# Substitutions in a nanobody against an actinomycete Fe-S oxidoreductase

The starting design is a nanobody that sets all three CDRs against an Fe-S oxidoreductase from Actinomycetes, covering a hydrophobic helical surface and the polar loops beside it. Every structure and binding effect described here is computed, not measured.

Target sequence: MRSRTARTAEERALERLEDLYAELPTLSCLGLCEKSCHQHIDASALERRRLLAKGVDLDAPTPDGACPALSRTFGAGRCSVHAIRPTICRLWGVSAAMPCEHGCVPDGGRVSDAQAMRWMLTSYDIGGHADTSPDVRALLEQCLADEHASALLSRYLRGDRSITAQLRDRILQLRVGPPHPS

Starting nanobody, numbered sequentially rather than by an antibody scheme: QVQLQESGGGLVQPGGSLRLSCAASGFIFGLSPMSWVRQAPGEGREWVSGIGSIGGSTDYADSVKGRFTIARDNVKNTLYLLMDSLKSDDTAVYYCAKGKRVFGFTGRGEIESWGQGTQVTVSS

Predicted starting complex, target first:
């Protein structure tokens, strides 16, 4: 007979989320990541619930617009929930499109922007989304499946605007949906 | 060349409603976090609301939470701000703002580009 210890859907999703986190590169960052936390963080629904269970509401306003998890009790800012931080917070410094302002990189070097984006999309597949943008997800999935579009997307994410028309035209060819006309 | 053009402002009585629009061009709209920022007479600019690109999450300044709704239409490349229960304190020029970074932000981060703004006046 099969076991009766089947996990709930949320418990299964948490296991998959932890597997994802274990796959991500590790950074040896010493201290002054505070500037990356002076913004509100977009995270999967599951990740938001985990943080809320630890007393951090990502939607809570703060006086300076910083992430509610940022603590300055000991001078330099620290994340009060670092061990369970969302996927996006684990990707700072990991790819060139998401640089750490202090130059931190994984010991094995940065990964491609495409791989970092795939991990972000995987986190939403696992954890669900508070507000869905299915057209943007479809666009990104199509770009990541196409080597040419992925290379253009990587350049765009790094701030290269000279290729905006090329990326838009490639997106149209992939039938993801019309980019903004130019 | 990034272009952001706001519209929909006007004069309204307290308790009234308005819908602001921002037509966007010159970038891949769906990949940019977007926000609304306002500037009241004699004051600095105040972030009002933001919406993320990939995750689509929304965020609001405490002063407008529960009264304002940010939305985006990635087919029409248009950002919206639906303003309900307007108060005299909401009188300001409202700007559409394009965020600099793409990944996982609600638009509170560094601003790359601004529109010209649209005036909202709430008077009794």

In CDR1, I28 and L31 gather around target Y156. In CDR2, I54 lies against target M117, Y124 and L140, while G55, G56 and S57 make hydrogen bonds to the target loops at H129 and D42. CDR3 puts F103 among target I88, M117 and M120, F105 on target W92 and R108 on target H40, and the backbone of its G104 pairs with that of target D42.

## I54→V/V102→P

Predicted binding after I54→V/V102→P is stronger, and this becomes the working design. The smaller valine keeps target L140 but gives up M117 and Y124. In CDR3, proline sits on target L157 just as valine did. Proline may stiffen the loop usefully, but the contacts show no obvious gain, and neither substitution can be credited alone.

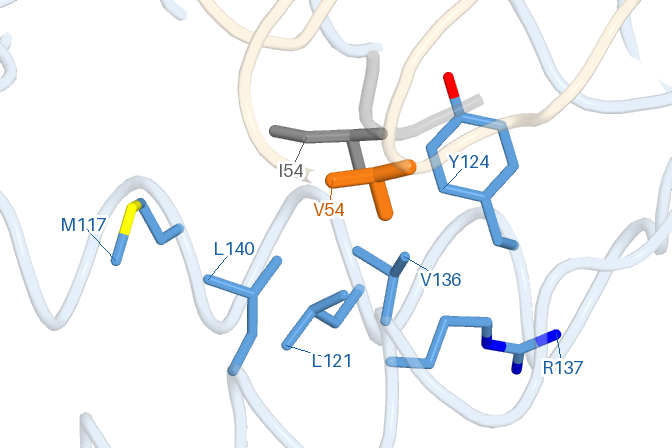
I54→V near target M117, Y124 and L140, with the old side chain gray, the new one orange and target residues blue. Each close-up shows one of several predicted models, with close polar atoms joined by dashes; only those that persist from model to model count as bonds in the text.

## I51→Y

With I51→Y applied, binding should stay about the same. This CDR2 isoleucine has no stable contact with the target, and tyrosine only grazes target S133. Binder N74 gains a hydrogen bond to target D135 without evident benefit, and the working design keeps I51.

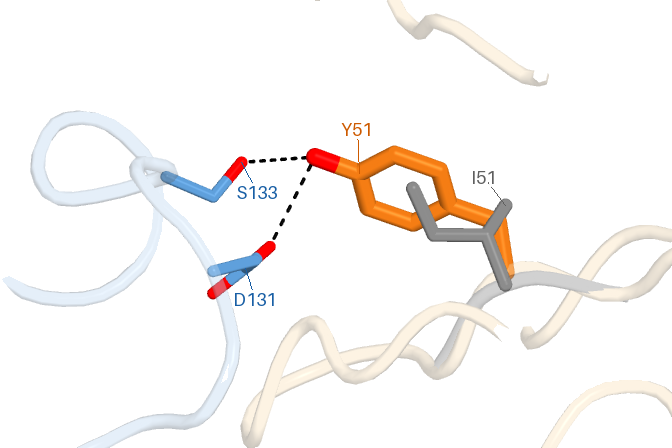
I51→Y beside target D131 and S133.

## G104→E

The model suggests that G104→E leaves affinity far lower. The backbone hydrogen bond from this CDR3 position to target D42 disappears, glutamate finds no lasting partner, and the nanobody shifts, with binder F105 now bonding to D42. Probably the close backbone approach cannot accommodate a side chain, particularly an acid beside an aspartate. Glycine stays.

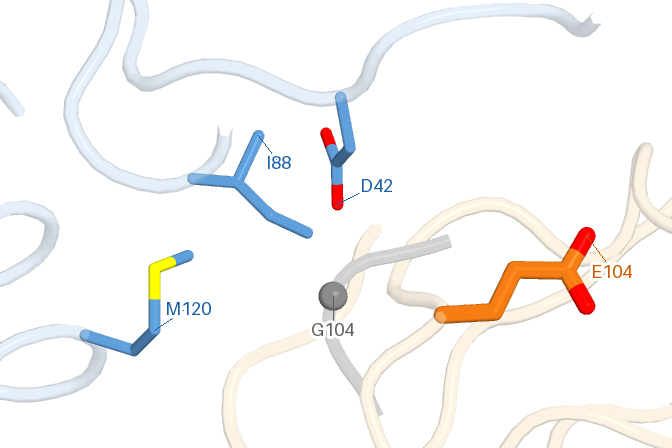
G104→E with target D42, I88 and M120.

## G56→K/R108→Y

Against the working design, G56→K/R108→Y is predicted to be far worse. Beforehand, binder G56 skims target D42 and D131, and binder R108 rests on target H40. The variant cannot be placed reliably on the target, so there are no new contacts to read, and this pair alone cannot tell us which change is responsible. It is set aside.

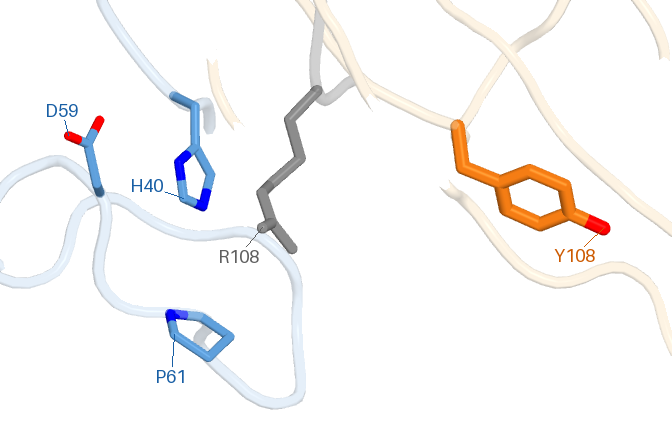
R108→Y, laid onto the earlier pose, near target H40, D59 and P61.

## L31→Q

Modelled engagement of the target falls sharply with L31→Q. The CDR1 leucine lies against target Y156, in a patch lined by target L140, L153 and L157. With glutamine, no dependable binding geometry emerges. A polar amide is presumably costly to bury among those hydrophobic groups, and leucine is retained.

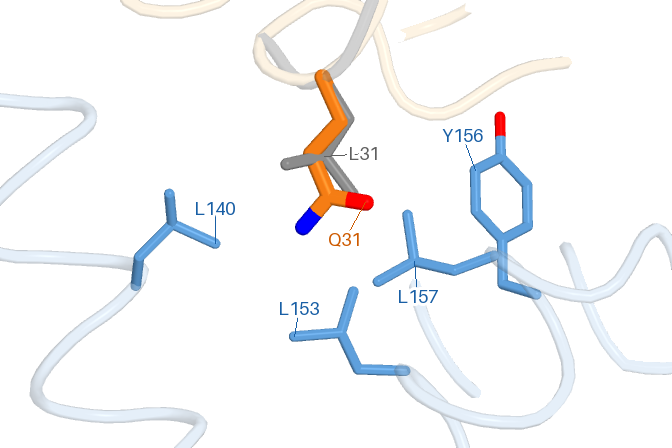
L31→Q, laid onto the earlier pose, among target L140, L153, Y156 and L157.

## G52→K

Binding after G52→K is computed to be much weaker. The CDR2 glycine only brushes target D42, whereas lysine forms a salt bridge with it but also comes close to target R48. Repulsion and added bulk may outweigh the ion pair, a reminder to judge a salt bridge together with its surroundings. The working design keeps G52.

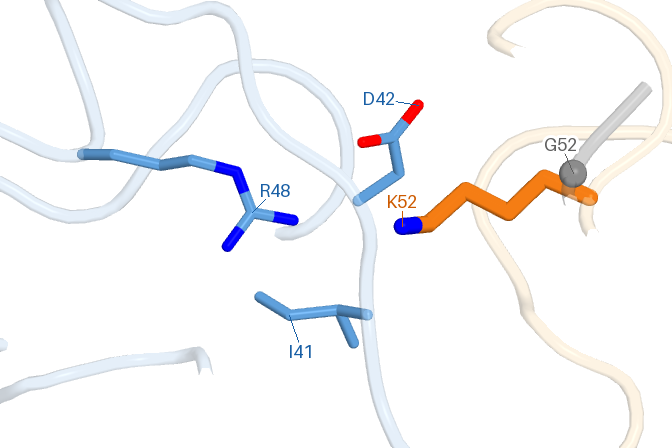
G52→K beside target I41, D42 and R48.

## G55→L

When G55→L is applied, the hold on the target should strengthen. Glycine makes only glancing contact here, while leucine nestles against target D42, A43, Y124 and H129, and its backbone pairs with that of target T132. In CDR3, R101 and T106 also gain hydrogen bonds to the target's Q39–H40 segment. Leucine seems to fill an empty recess where two target loops meet a helix, and it joins the working design.

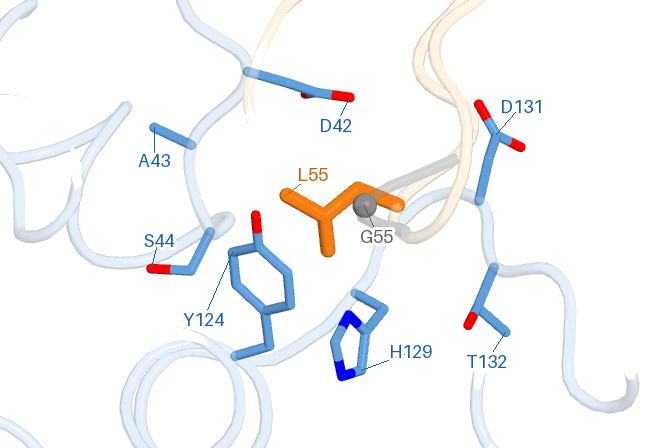
G55→L among target D42, A43, Y124, H129 and T132.

## F105→K

The model puts affinity after F105→K about where it was. The CDR3 phenylalanine contacts target Q39, I41, I88 and W92; lysine instead lies along target H40 and D42, near the like charge of R48. New contacts elsewhere, including a salt bridge from binder E112 to target R161, may compensate. The ring appears less essential than its packing suggests, though F105 stays.

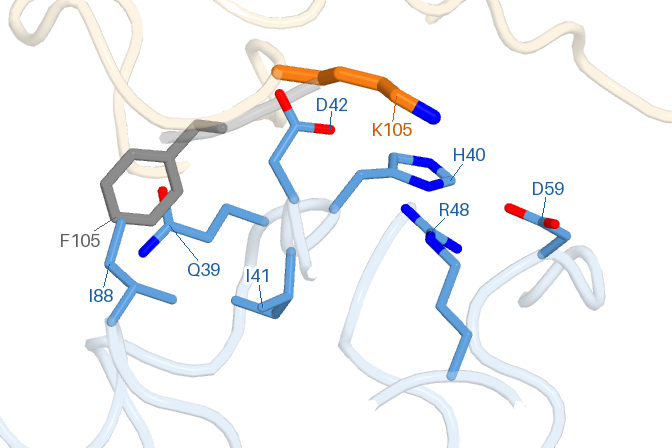
F105→K with target Q39, H40, D42, R48 and I88.

## R108→E

Compared with the working design, R108→E comes out worse in the prediction. Arginine lies against target H40 and P61 and shares a backbone hydrogen bond with H40. Glutamate loses these and scarcely reaches target H38 and D64. The lost contacts, perhaps with repulsion from nearby target acids, plausibly outweigh the gains elsewhere. Arginine is kept.

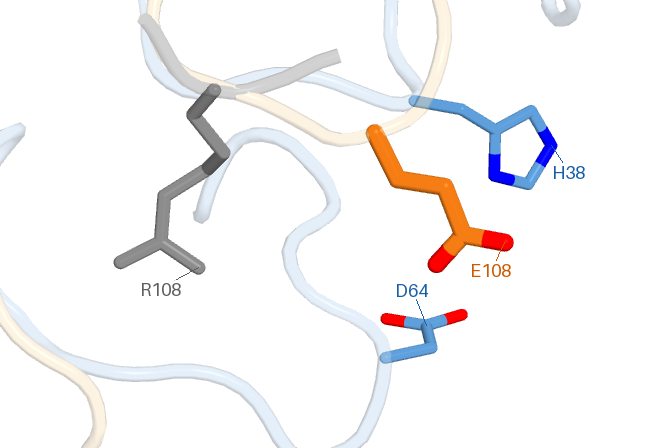
R108→E near target H38 and D64, with the old binder laid onto the new pose.

## G56→K

Predicted engagement strengthens with G56→K, which enters the working design. Where glycine hardly met the target, lysine runs along target D131, T132 and S133 and forms a salt bridge with D131. Its long chain and terminal charge both appear to suit this loop. The earlier, poorly ranked variant carrying K56 differed in two ways: it had Y108, and it lacked L55.

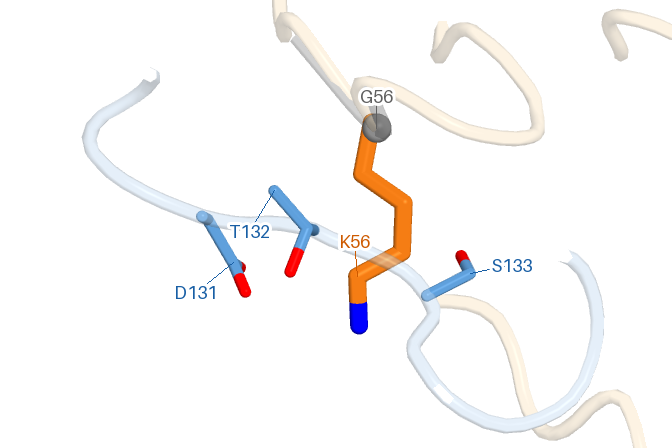
G56→K alongside target D131, T132 and S133.

## L55→G

Binding after L55→G is expected to be far weaker, so leucine stays. The substitution removes the side chain seated on target D42, A43, Y124 and H129, and no convincing complex remains. Glycine was tolerated here while binder position 56 was also glycine, so K56 seems to depend on L55, perhaps to hold the loop in place. This variant is also the earlier G56→K/R108→Y design without its tyrosine, so that loss need not have come from R108→Y.

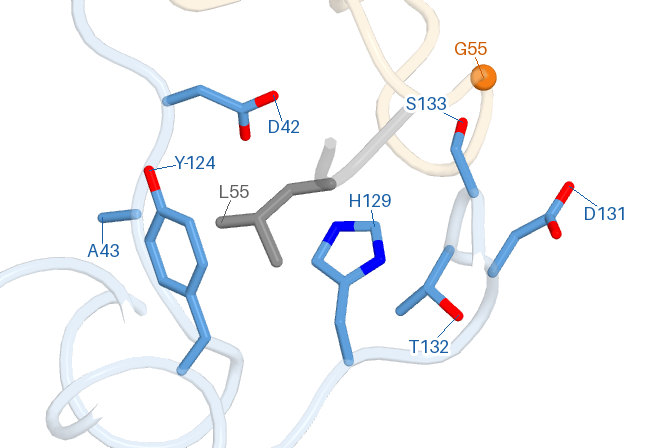
L55→G, laid onto the earlier pose, near target D42, A43, Y124 and H129.

## F105→H

With F105→H, binding should remain essentially unchanged. Histidine gives up the packing on target Q39, I88 and W92 and makes only light contact with target H40, I41 and D42. Elsewhere, binder K56 loses its salt bridge while binder D59 gains a hydrogen bond to target H40. A second polar replacement is thus tolerated here, but it is not carried forward.

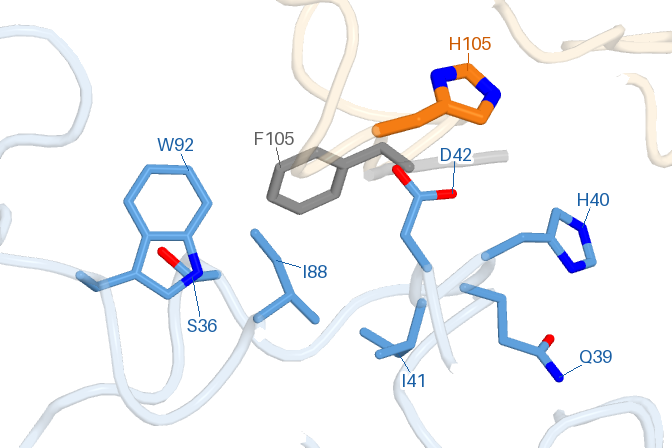
F105→H with target Q39, H40, I41, I88 and W92.

## G109→S

The model suggests that G109→S leaves affinity roughly level. Serine turns a glancing CDR3 contact with target Q39 into packing and a hydrogen bond, but binder K56 loses its salt bridge to target D131. The changes may cancel, or the new bond may merely replace one to water. The working design retains G109.

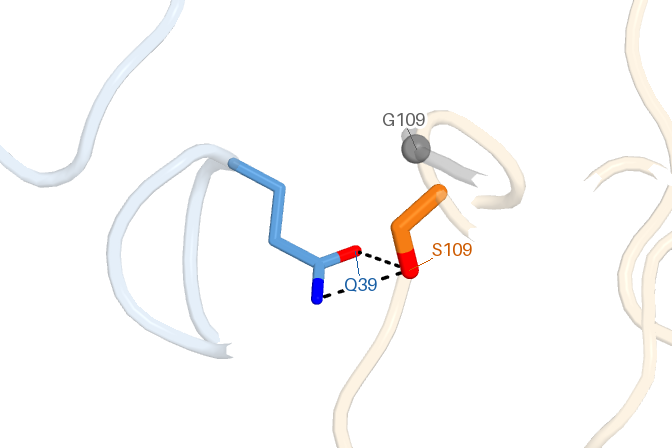
G109→S beside target Q39, with the old binder laid onto the new pose.

## L55→G/R101→S

Relative to the working design, L55→G/R101→S is predicted to be far worse and is dropped. It removes both the leucine against target Y124 and H129 and the CDR3 arginine against target Q39 and W92, leaving the nanobody's placement uncertain. Since L55→G alone already causes a large loss, the effect of R101→S cannot be judged.

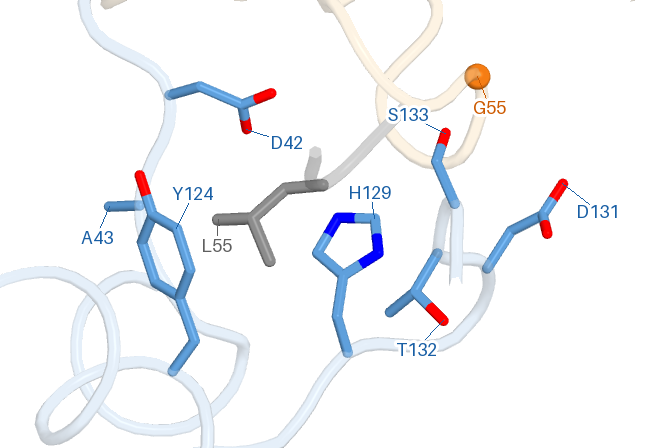
L55→G from the paired variant, laid onto the earlier pose, near target D42, Y124 and H129.

## K56→D

Computed engagement drops steeply with K56→D. Aspartate still touches target D131 and S133, but the salt bridge and the contact with target T132 are gone, as is the hydrogen bond from binder S53 to target S133. Putting an acid beside D131 in place of a complementary charge is the likely cause. Lysine is retained.

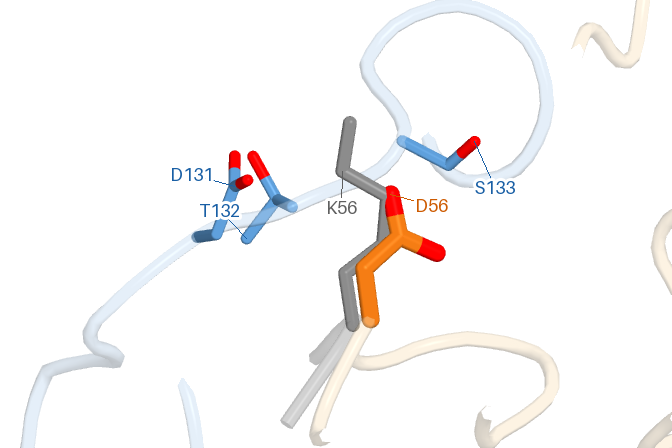
K56→D beside target D131, T132 and S133.

## The final design and what the target favors

The best design overall carries I54→V/G55→L/G56→K/V102→P. It is predicted to bind far better than the start, with a confidently modelled interface.

Final nanobody: QVQLQESGGGLVQPGGSLRLSCAASGFIFGLSPMSWVRQAPGEGREWVSGIGSVLKSTDYADSVKGRFTIARDNVKNTLYLLMDSLKSDDTAVYYCAKGKRPFGFTGRGEIESWGQGTQVTVSS

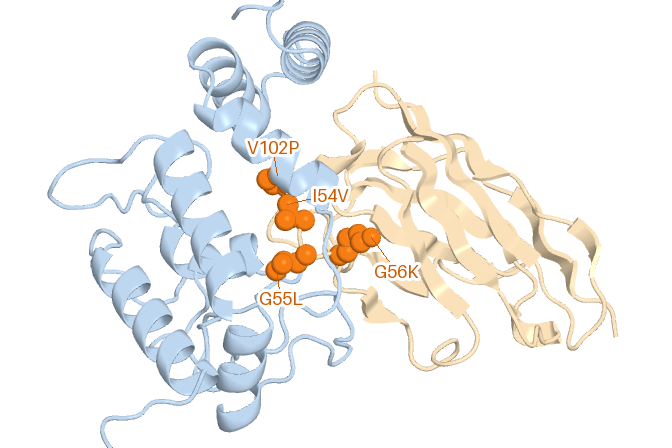
The final complex, with the target pale blue, the binder pale orange and the side chains changed by I54→V/G55→L/G56→K/V102→P as orange spheres.

The predictions favor a CDR2 with leucine at 55, filling the space by target Y124 and H129, and lysine at 56, reaching target D131, provided that leucine is present. They also favor hydrophobic L31 against target Y156, R108 against target H40 and P61, and glycines at binder positions 52 and 104 beside target D42. Binder V54 and P102 are supported only as a pair, while I28 and F103 make hydrophobic contacts that no variant tests. Binder positions 51, 105 and 109 accept the replacements tried without gain.

The things to avoid in the binder, on these predictions, are acids at 56, 104 and 108, a polar side chain at 31, lysine at 52, and glycine at 55 when lysine follows it.